Nanobody variants against the TAF4B TAFH domain

The target was the TAFH domain of mouse transcription initiation factor TFIID subunit 4B.

Target sequence: ENVKKCKNFLSMLIKLACSGSQSPEMGQNVKRLVEQLLDAEIEAEEFTRKLYIELKSAPQPHLVPFLKKSVVALRQLLPNSQSFIENCVKEVSGDVVI

Starting nanobody (numbered sequentially, not by an antibody scheme): EVQLVESGGGVVQPGRSLRLSCAASGFTYLFEIDHWVRQAPGKGLEWIGNIFGDGNTNYNPSLKSLVTISRDDSTNTLYLQMNSLRAEDTAIYYCARDTLTLGPDGPTLSDYWGKGTLVTVSS

In silico complex, binder last:
């Protein structure tokens, strides 16, 4: 169940960041961070630190613990991080905001 | 509690300009997108545009030359500037906020809506 929540969170994050057509850099950067997290190139702490900078958001105290619970299992569930990211991007074009 | 309250509606003459406001309160978030949407009498909802937390805007292409969306972070207020108003711009105008938050139970994506403000363009 936590793995499904983590997958949904990362999907929502990509979809929201890619909806900003005037700032394609945010979308690309968020996609890169998610890819690095899924490929185990970065872990929860570095991912969240970089994410806060990219989104200009206040720290979210539950994010690191949430990711630590489930990201290892999610990596095993998603055999191809690029496939996951590509599917999230395809779904953005169906929203009213685009 | 999260609230969005629109103001600035009323009766205006064709060709005039009008600025609507949306006061927001009670928000903490990881990510937000603010929208303006309108509903003319007898029609469905029409998306006008949005603004992201970093200030980037997107507009409905059919309205892009007539509207400007902005936000004042110091007052947490969203604005819609409308120019060269026409009778067909008569509608209830809503502000809405999509938020991504992260609580103890995990992530939540929520949309919040104001109650709307009526704009009537009439001579």
């Amino acid at each position: 169940e936590n793995v499904k929540k983590c997958k949904n969170f990362l999907s929502m994050l990509i979809k929201l960041a890619c909806s900003g057509s005037q700032s394609p850099e945010m979308g690309q950067n968020v996609k890169r961070l998610v890819e690095q997290l899924l490929d185990a190139e970065i872990e929860a702490e570095e991912f969240t630190r970089k994410l806060y900078i990219e989104l200009k958001s206040a720290p979210q105290p539950h994010l690191v613990p949430f990711l630590k619970k489930s990201v290892v299992a999610l990596r095993q569930l998603l055999p191809n991080s690029q496939s996951f990211i590509e599917n999230c991007v395809k779904e953005v074009s169906g929203d009213v905001v685009i | 509690e999260v609230q969005l309250v629109e103001s600035g509606g009323g009766v205006v003459q064709p060709g005039r300009s009008l600025r609507l406001s949306c006061a927001a309160s009670g928000f903490t978030y990881l990510f937000e997108i603010d929208h303006w949407v309108r509903q003319a009498p007898g029609k469905g909802l029409e998306w006008i545009g949005n603004i992201f937390g970093d200030g980037n805007t997107n507009y409905n292409p059919s309205l892009k030359s007539l509207v400007t969306i902005s936000r004042d972070d110091s007052t947490n207020t969203l604005y819609l500037q409308m120019n060269s108003l026409r009778a067909e711009d008569t509608a209830i105008y809503y502000c809405a906020r999509d938020t991504l938050t992260l609580g103890p139970d995990g992530p939540t994506l929520s949309d919040y809506w104001g109650k709307g403000t009526l704009v009537t363009v009439s001579s």

All structures and effects on binding described here were computed, and none was measured in a laboratory.

Variant 1. Relative to the starting design, D54→N was predicted to bind far better. The starting nanobody could not be placed reliably on the target, whereas the variant took up a defined position, with N54 in CDR2 resting against target M26. Asparagine is about the size of aspartate but uncharged, so a negative charge may have been unwelcome here, perhaps because target E54 lay nearby. With no earlier contacts to compare, this remained an inference. The variant became the current lead.

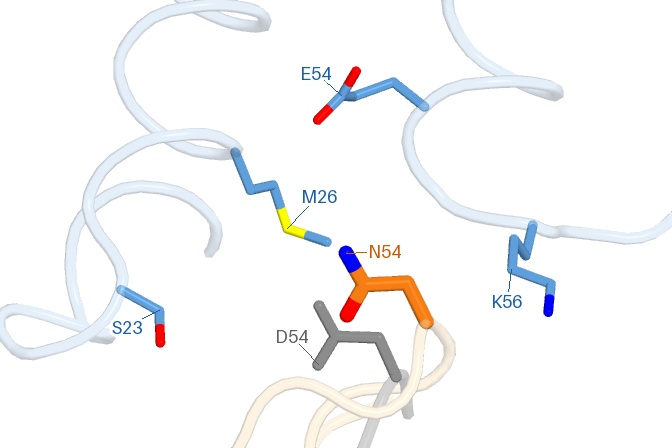
Binder change D54→N beside target S23, M26, E54 and K56, with the old side chain in gray, the new one in orange and target residues in blue. The close-ups each come from a single predicted structure, whose polar contacts are dashed; some don't hold up in repeat predictions, and the text doesn't count them.

Variant 2. The L102→V variant was modelled as binding less strongly than the current lead and was set aside. At this CDR3 position, both leucine and valine lay against target F9, H62, L63 and F66, a largely hydrophobic helical surface. Elsewhere, binder F31 lost target L13 and binder I33 lost target L16, while new contacts included binder L109 with target M12. The shorter side chain may have altered how the neighbouring loops settled, but its own contacts did not explain the result.

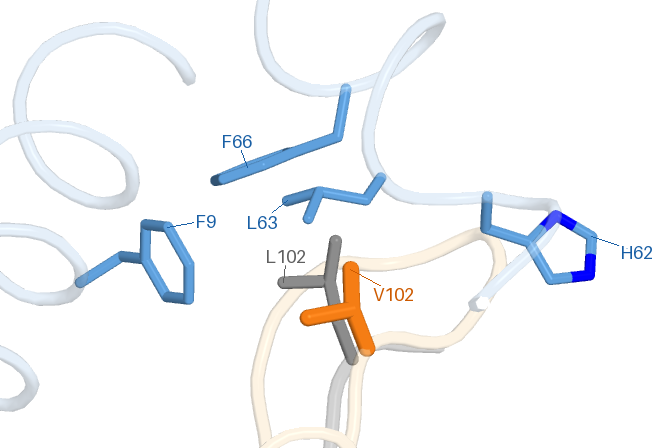
Binder change L102→V with target F9, H62, L63 and F66.

Variant 3. The combination T57→I + D98→V + L102→V + S110→F was classed as reducing predicted affinity against the current lead. In CDR3, V102 kept target H62 and L63 but no longer reached the rings of F9 and F66. Binder positions 57 and 98 only grazed the target before and after, and position 110 had no stable contact with either side chain. Binder N54 also left target M26. Poorer hydrophobic packing was a plausible cause, though the effect could not be divided among the changes.

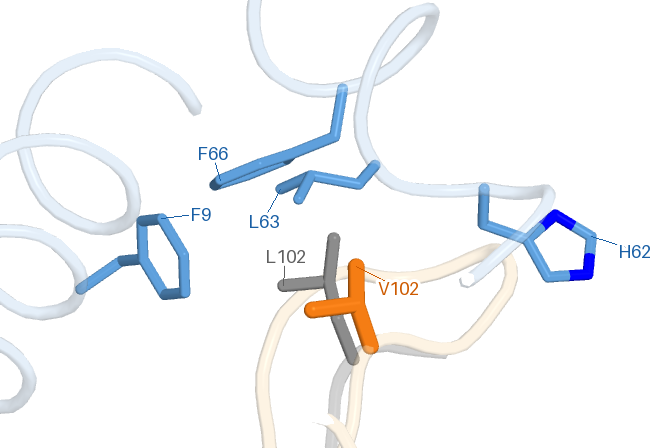
Binder change L102→V, one part of the combination, with target F9, H62, L63 and F66.

Variant 4. Within the binder, the Y29→L change lowered the computed affinity. This CDR1 residue had hydrogen-bonded through its backbone to target Q60, and as leucine it bonded to target S57 instead. Its neighbour L30 lost its packing against target L51 and L55, and binder L102 lost target F9. New hydrogen bonds from CDR2 apparently did not compensate. The tyrosine may have mattered indirectly, by holding CDR1 in a shape that seated L30 well.

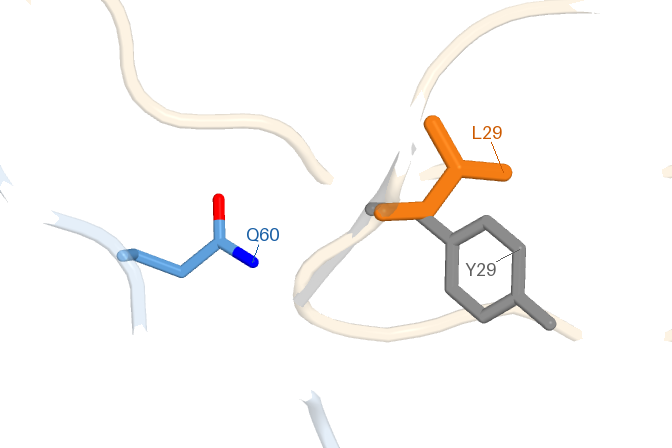
Binder change Y29→L with target Q60.

Variant 5. The predicted effect of F31→L + G53→N + D98→V + L102→V on affinity was beneficial. In CDR2, G53 had only brushed target L55 and K56, whereas N53 hydrogen-bonded to the backbone of L55. In CDR1, the smaller L31 kept target L16 and L55 but gave up L13, A17 and M26. Binder V102 retained the partners of the leucine and added a backbone hydrogen bond to target Q60, while V98 stayed peripheral. Binder Y29 and N54 also gained bonds to the backbone of target A58 and E54, respectively. These added bonds plausibly contributed, but no single change could be credited, and L102→V alone had been unfavourable. All four changes were carried forward in the new lead.

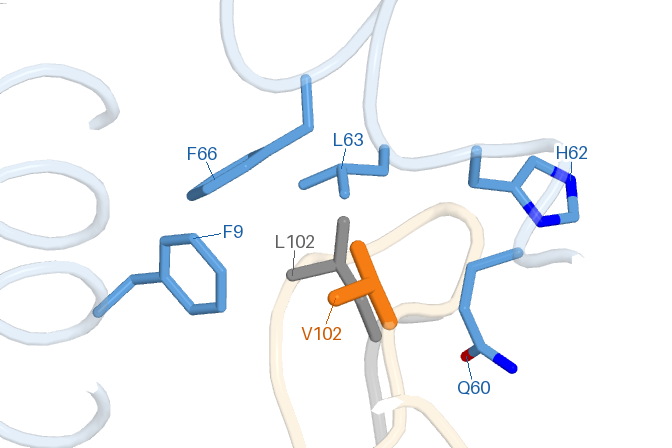
Binder change L102→V with target F9, Q60, H62, L63 and F66.

Variant 6. Relative to the current lead, V102→S was expected to bind worse. Serine kept contact with target L63 but lost F9, H62 and F66, along with the backbone hydrogen bond to Q60. The bonds from binder Y29 to target A58 and from binder N54 to target E54 also disappeared. A small polar side chain probably covered this hydrophobic patch poorly, and burying a hydroxyl group without a partner is generally costly.

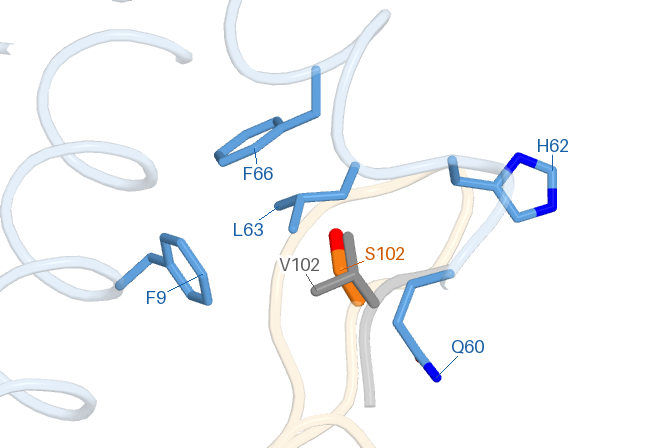
Binder change V102→S with target F9, Q60, H62, L63 and F66.

Variant 7. The T57→I variant was modelled as binding slightly more strongly than the current lead. Both side chains at this CDR2 position made only glancing contact with target loop residues Q22 and S23. Isoleucine keeps the β-branching of threonine while dropping its hydroxyl, but nothing in the contacts accounted for the small gain. The change was kept, and this variant became the current lead.

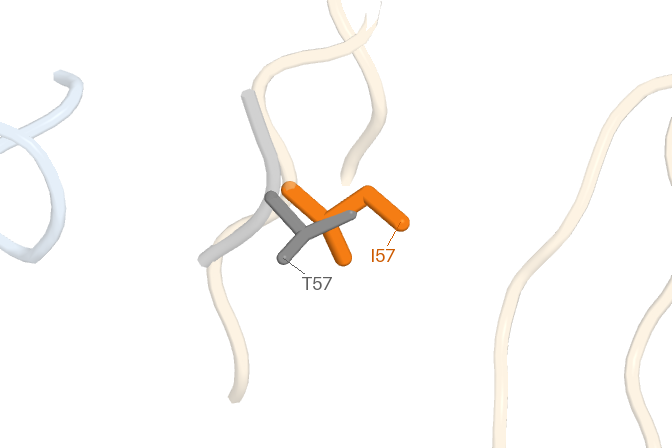
Binder change T57→I, with no target residue near enough to be drawn.

Variant 8. N53→I was classed as strongly affinity-reducing in the prediction. Isoleucine packed against target L55, but its side chain could not replace the hydrogen bond that asparagine had made to that residue's backbone. The disturbance reached CDR1, where T28 and Y29 lost target A58 and L30 lost its backbone bond to target S57. New packing, such as binder L31 on target L13, did not offset this. Position 53 appeared to need a polar partner for the target backbone more than extra hydrophobic surface.

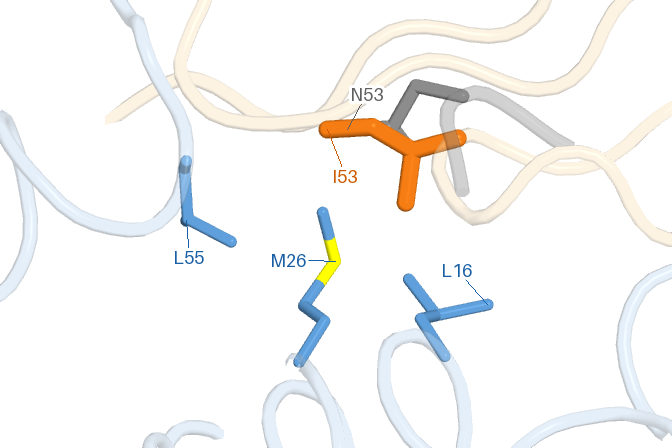
Binder change N53→I with target L16, M26 and L55, the old binder superimposed on the new pose.

Variant 9. Within the binder, the L30→N change greatly decreased the predicted affinity. Leucine had reached from CDR1 into a mostly hydrophobic site formed by target F9, L51, Y52, L55, Q60 and L63, with its backbone bonded to S57. In the variant the nanobody shifted on the target, and N30 instead touched and hydrogen-bonded to target Q22. Since the two side chains are similar in size, the likeliest reading was that a polar amide could not stand in for a nonpolar anchor.

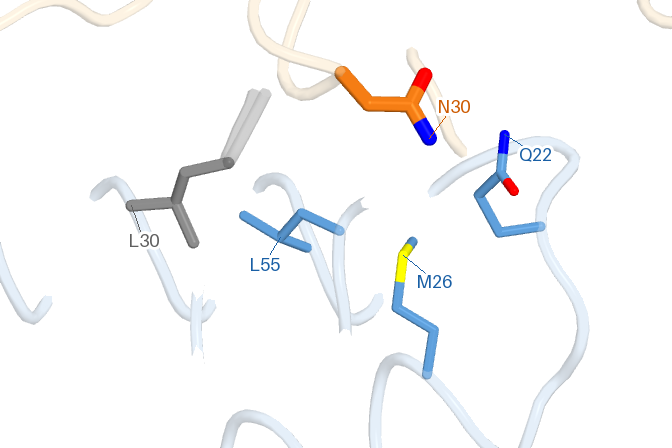
Binder change L30→N with target Q22, M26 and L55, the old binder superimposed on the new pose.

Variant 10. The computed effect of Y29→V + L30→A + F52→I + I57→H on affinity was severely detrimental. Binder A30 kept the backbone bond to target S57 and the contact with Q60, but lost the hydrophobic partners of the leucine. Binder V29 no longer bonded to target A58. In CDR2, I52 exchanged target G20 and M26 for L16, and H57 gained a hydrogen bond to target Q22. Shortening the anchor at position 30 was a likely contributor, although this variant did not isolate it.

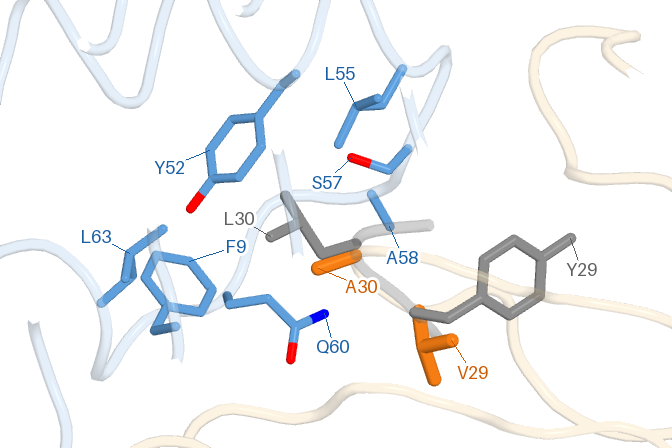
Binder changes L30→A + Y29→V with target F9, Y52, L55, S57, A58, Q60 and L63.

Variant 11. Relative to the current lead, Y29→L was predicted to bind far worse. The main-chain pairing between binder Y29 and target A58 gave way to bonds from the L29 backbone to target S57 and Q60. Meanwhile, binder L30 and V102 lost their own backbone bonds to S57 and Q60, respectively. As in variant 4, a residue that bonded through its backbone was sensitive to a side-chain change, again suggesting a role in shaping the loop.

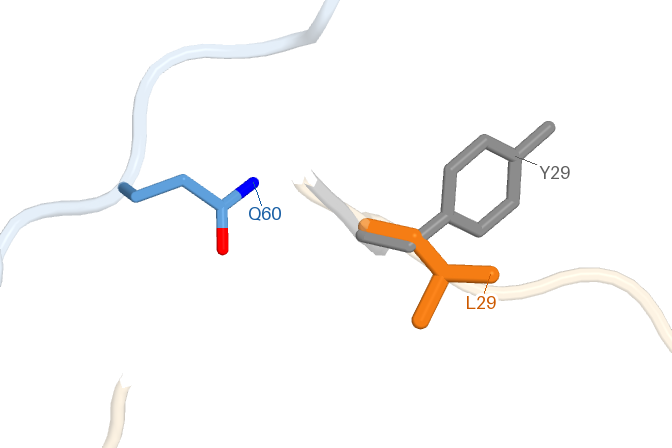
Binder change Y29→L beside target Q60.

Variant 12. The N54→K variant was computed to bind less strongly than the current lead. Lysine preserved the hydrogen bond to the backbone of target E54 and added a salt bridge to its side chain. It still lay against target K56 but left L55. Elsewhere, binder L30 lost its bond to target S57, and binder H35 and W47 lost target I98 and V96, respectively. The cost of accommodating a long, flexible side chain may have outweighed the favourable charge pairing.

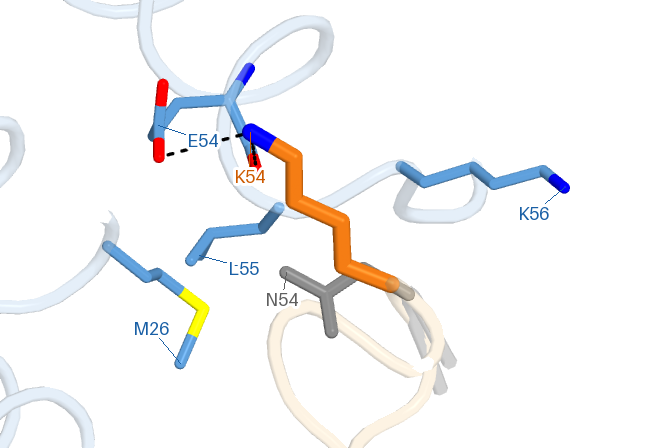
Binder change N54→K with target M26, E54, L55 and K56.

Variant 13. Y59→V was classed as roughly neutral for predicted affinity, and the current lead stayed in place. This CDR2 residue hydrogen-bonded to target Q22 through its backbone, which valine did as well. Binder N56 and N58 gained hydrogen bonds to the same target loop, while some packing was lost, including that of binder L30 on target L55. These shifts may have balanced out, and the aromatic ring seemed dispensable here.

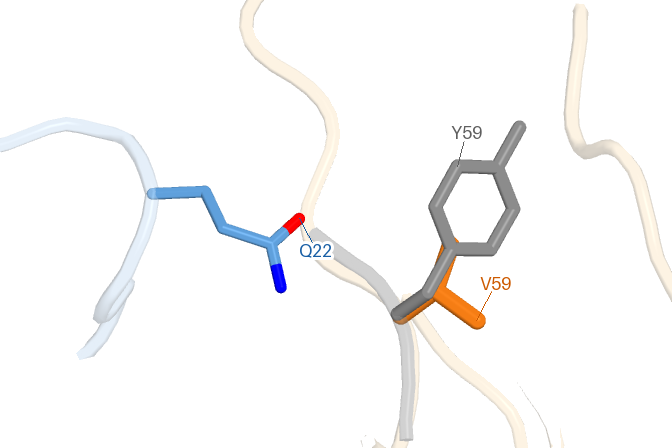
Binder change Y59→V with target Q22.

Variant 14. Within the binder, the N54→Q change decreased the modelled affinity. Glutamine stayed against target L55 and K56 and also reached M26, but the hydrogen bond to the backbone of target E54 was gone. As with lysine, binder L30 lost its bond to target S57 and binder H35 lost target I98. Glutamine carries the same amide as asparagine one carbon farther out, so length appeared to matter at this position.

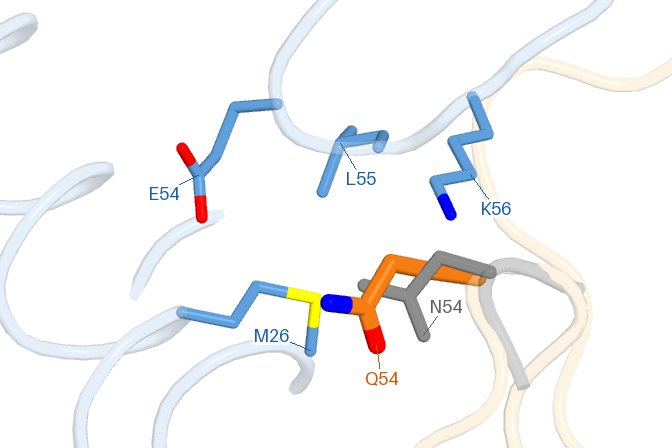
Binder change N54→Q with target M26, E54, L55 and K56.

Variant 15. The expected effect of N53→L on affinity was detrimental. Leucine gave up the hydrogen bond to the backbone of target L55 and leaned on target S57 instead. Binder Y29 lost its pairing with target A58, and binder H35 and W47 lost target I98 and V96. The penalty was milder than with isoleucine, possibly because leucine is closer to asparagine in shape, though neither could supply the polar contact.

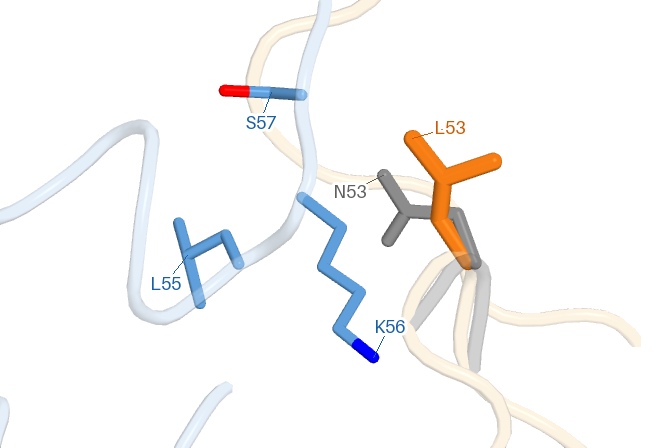
Binder change N53→L with target L55, K56 and S57.

Variant 16. Relative to the current lead, L30→Y + F52→L + P104→Q + G106→F was predicted to bind far worse. No reliable arrangement of the complex emerged, so there were no new contacts to interpret. In the lead, binder L30 had filled its hydrophobic site and F52 had rested on target G20 and M26. In CDR3, P104 had met target H62 and G106 had grazed target F66. Tyrosine may have been too bulky at position 30, but any of the changes could have contributed.

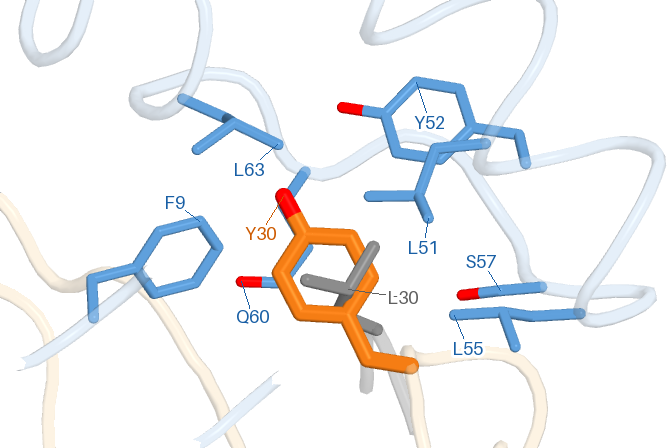
Binder change L30→Y with target F9, L51, Y52, L55, S57, Q60 and L63.

Variant 17. The Y29→I + I33→W + H35→M + N56→W variant was modelled as binding much less strongly than the current lead. In CDR1, I29 lost the bond to target A58, W33 met target V97 instead of L16, and M35 left target I98 and only skimmed V97. In CDR2, W56 lay against target S23 as asparagine had, finding no further partner despite its size. Binder L30 also lost target L51. The pattern suggested a poorly seated CDR1 without singling out a cause.

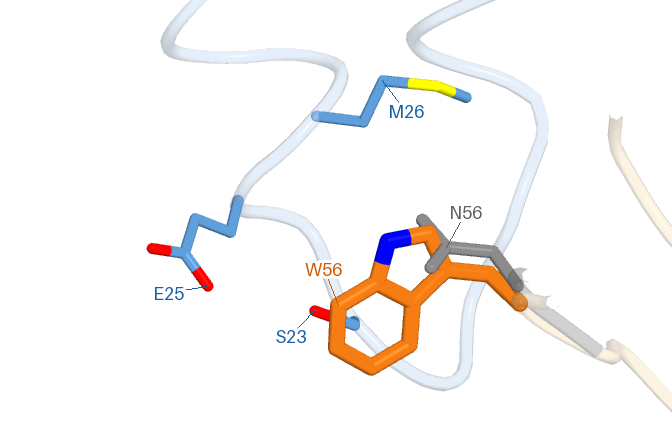
Binder change N56→W with target S23, E25 and M26.

Variant 18. N53→H was classed as lowering the predicted affinity. Histidine still hydrogen-bonded to the backbone of target L55 and added contact with M26, but the nanobody moved on the target. Binder T28 and Y29 lost target A58, and binder L30 lost target L51. The hydrogen bond alone thus seemed insufficient: the larger ring may have been unable to make it while leaving CDR1 in place.

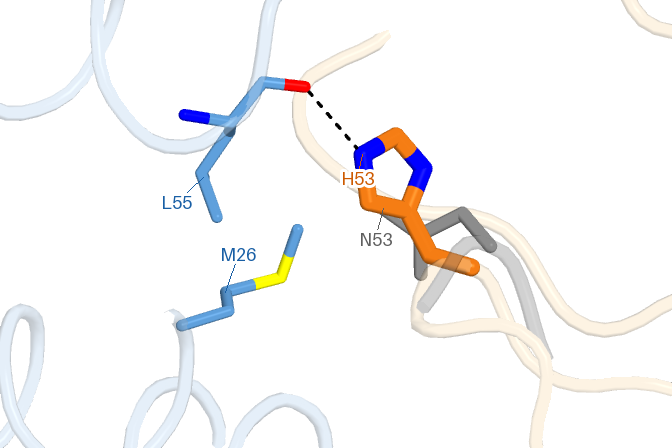
Binder change N53→H with target M26 and L55, the old binder superimposed on the new pose.

Variant 19. Within the binder, the changes H35→V + F52→R + N54→Y + G103→L greatly decreased the computed affinity. Binder R52 kept target M26 and bonded to the backbone of target A17 and S19, whereas binder Y54 kept target K56 but lost L55 and the bond to E54. Binder V35 touched target V96 as well as I98, and position 103 remained at the edge of target H62. Binder Y29 and L30 lost their bonds to target A58 and S57. New contacts apparently did not repay the loosening of CDR1, though the individual changes could not be separated.

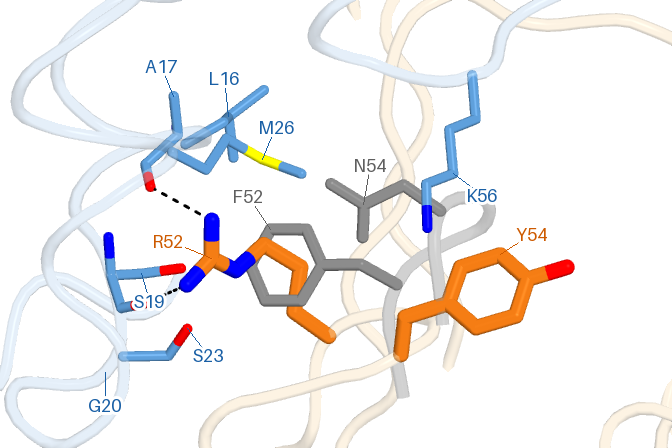
Binder changes F52→R + N54→Y with target L16, A17, S19, G20, S23, M26 and K56.

The best design overall was variant 7, which carried F31→L + G53→N + D54→N + T57→I + D98→V + L102→V. It was predicted to bind far better than the starting nanobody, and its interface was modelled with confidence.

Final sequence: EVQLVESGGGVVQPGRSLRLSCAASGFTYLLEIDHWVRQAPGKGLEWIGNIFNNGNINYNPSLKSLVTISRDDSTNTLYLQMNSLRAEDTAIYYCARVTLTVGPDGPTLSDYWGKGTLVTVSS

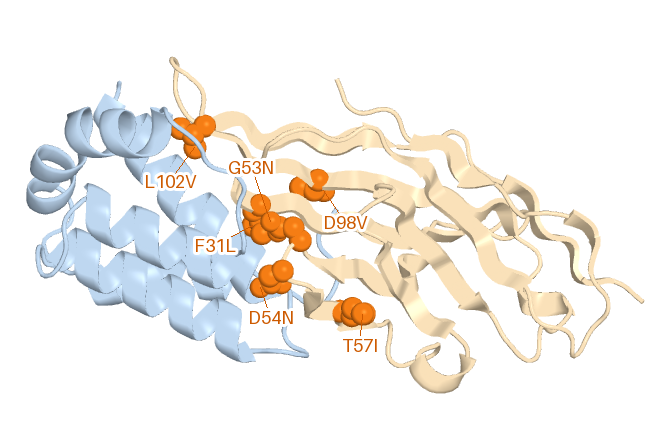
The whole final complex, with the target in pale blue, the binder in pale orange and the side chains that differ from the start as orange spheres.

The predictions favoured a binder that covered the target's hydrophobic helical surface with medium-sized nonpolar side chains. Binder L30 was central, sitting among target F9, L51, Y52, L55 and L63. Asparagine there was strongly disfavoured, while alanine and tyrosine appeared only in combinations, both of which fared much worse. Binder position 102 needed a hydrophobic residue against target F9, H62, L63 and F66: in single changes, leucine outranked valine and valine outranked serine, so the valine in the final design was not shown to be an improvement in itself. Binder L31, I33, L100, P107 and L109 extended this nonpolar face, F52 covered target G20 and M26, and H35, W47 and W113 met the target's C-terminal tail.

Beside that face, the predictions favoured short, neutral polar side chains able to bond to the target backbone. Asparagine was the preferred residue among those tried at binder positions 53 and 54, where it reached target L55 and E54, respectively. Tyrosine was preferred at binder position 29, probably for its influence on the shape of CDR1. There was more latitude at position 57, where isoleucine gave a slight predicted gain, and at position 59, which tolerated valine. The choices to avoid in the binder were polar residues at 30 or 102, aliphatic or bulkier residues at 53, charged or longer residues at 54, and aliphatic replacements for Y29. An added salt bridge or hydrogen bond did not raise predicted affinity when CDR1 lost its backbone bonds to target S57 or A58 in the same variant.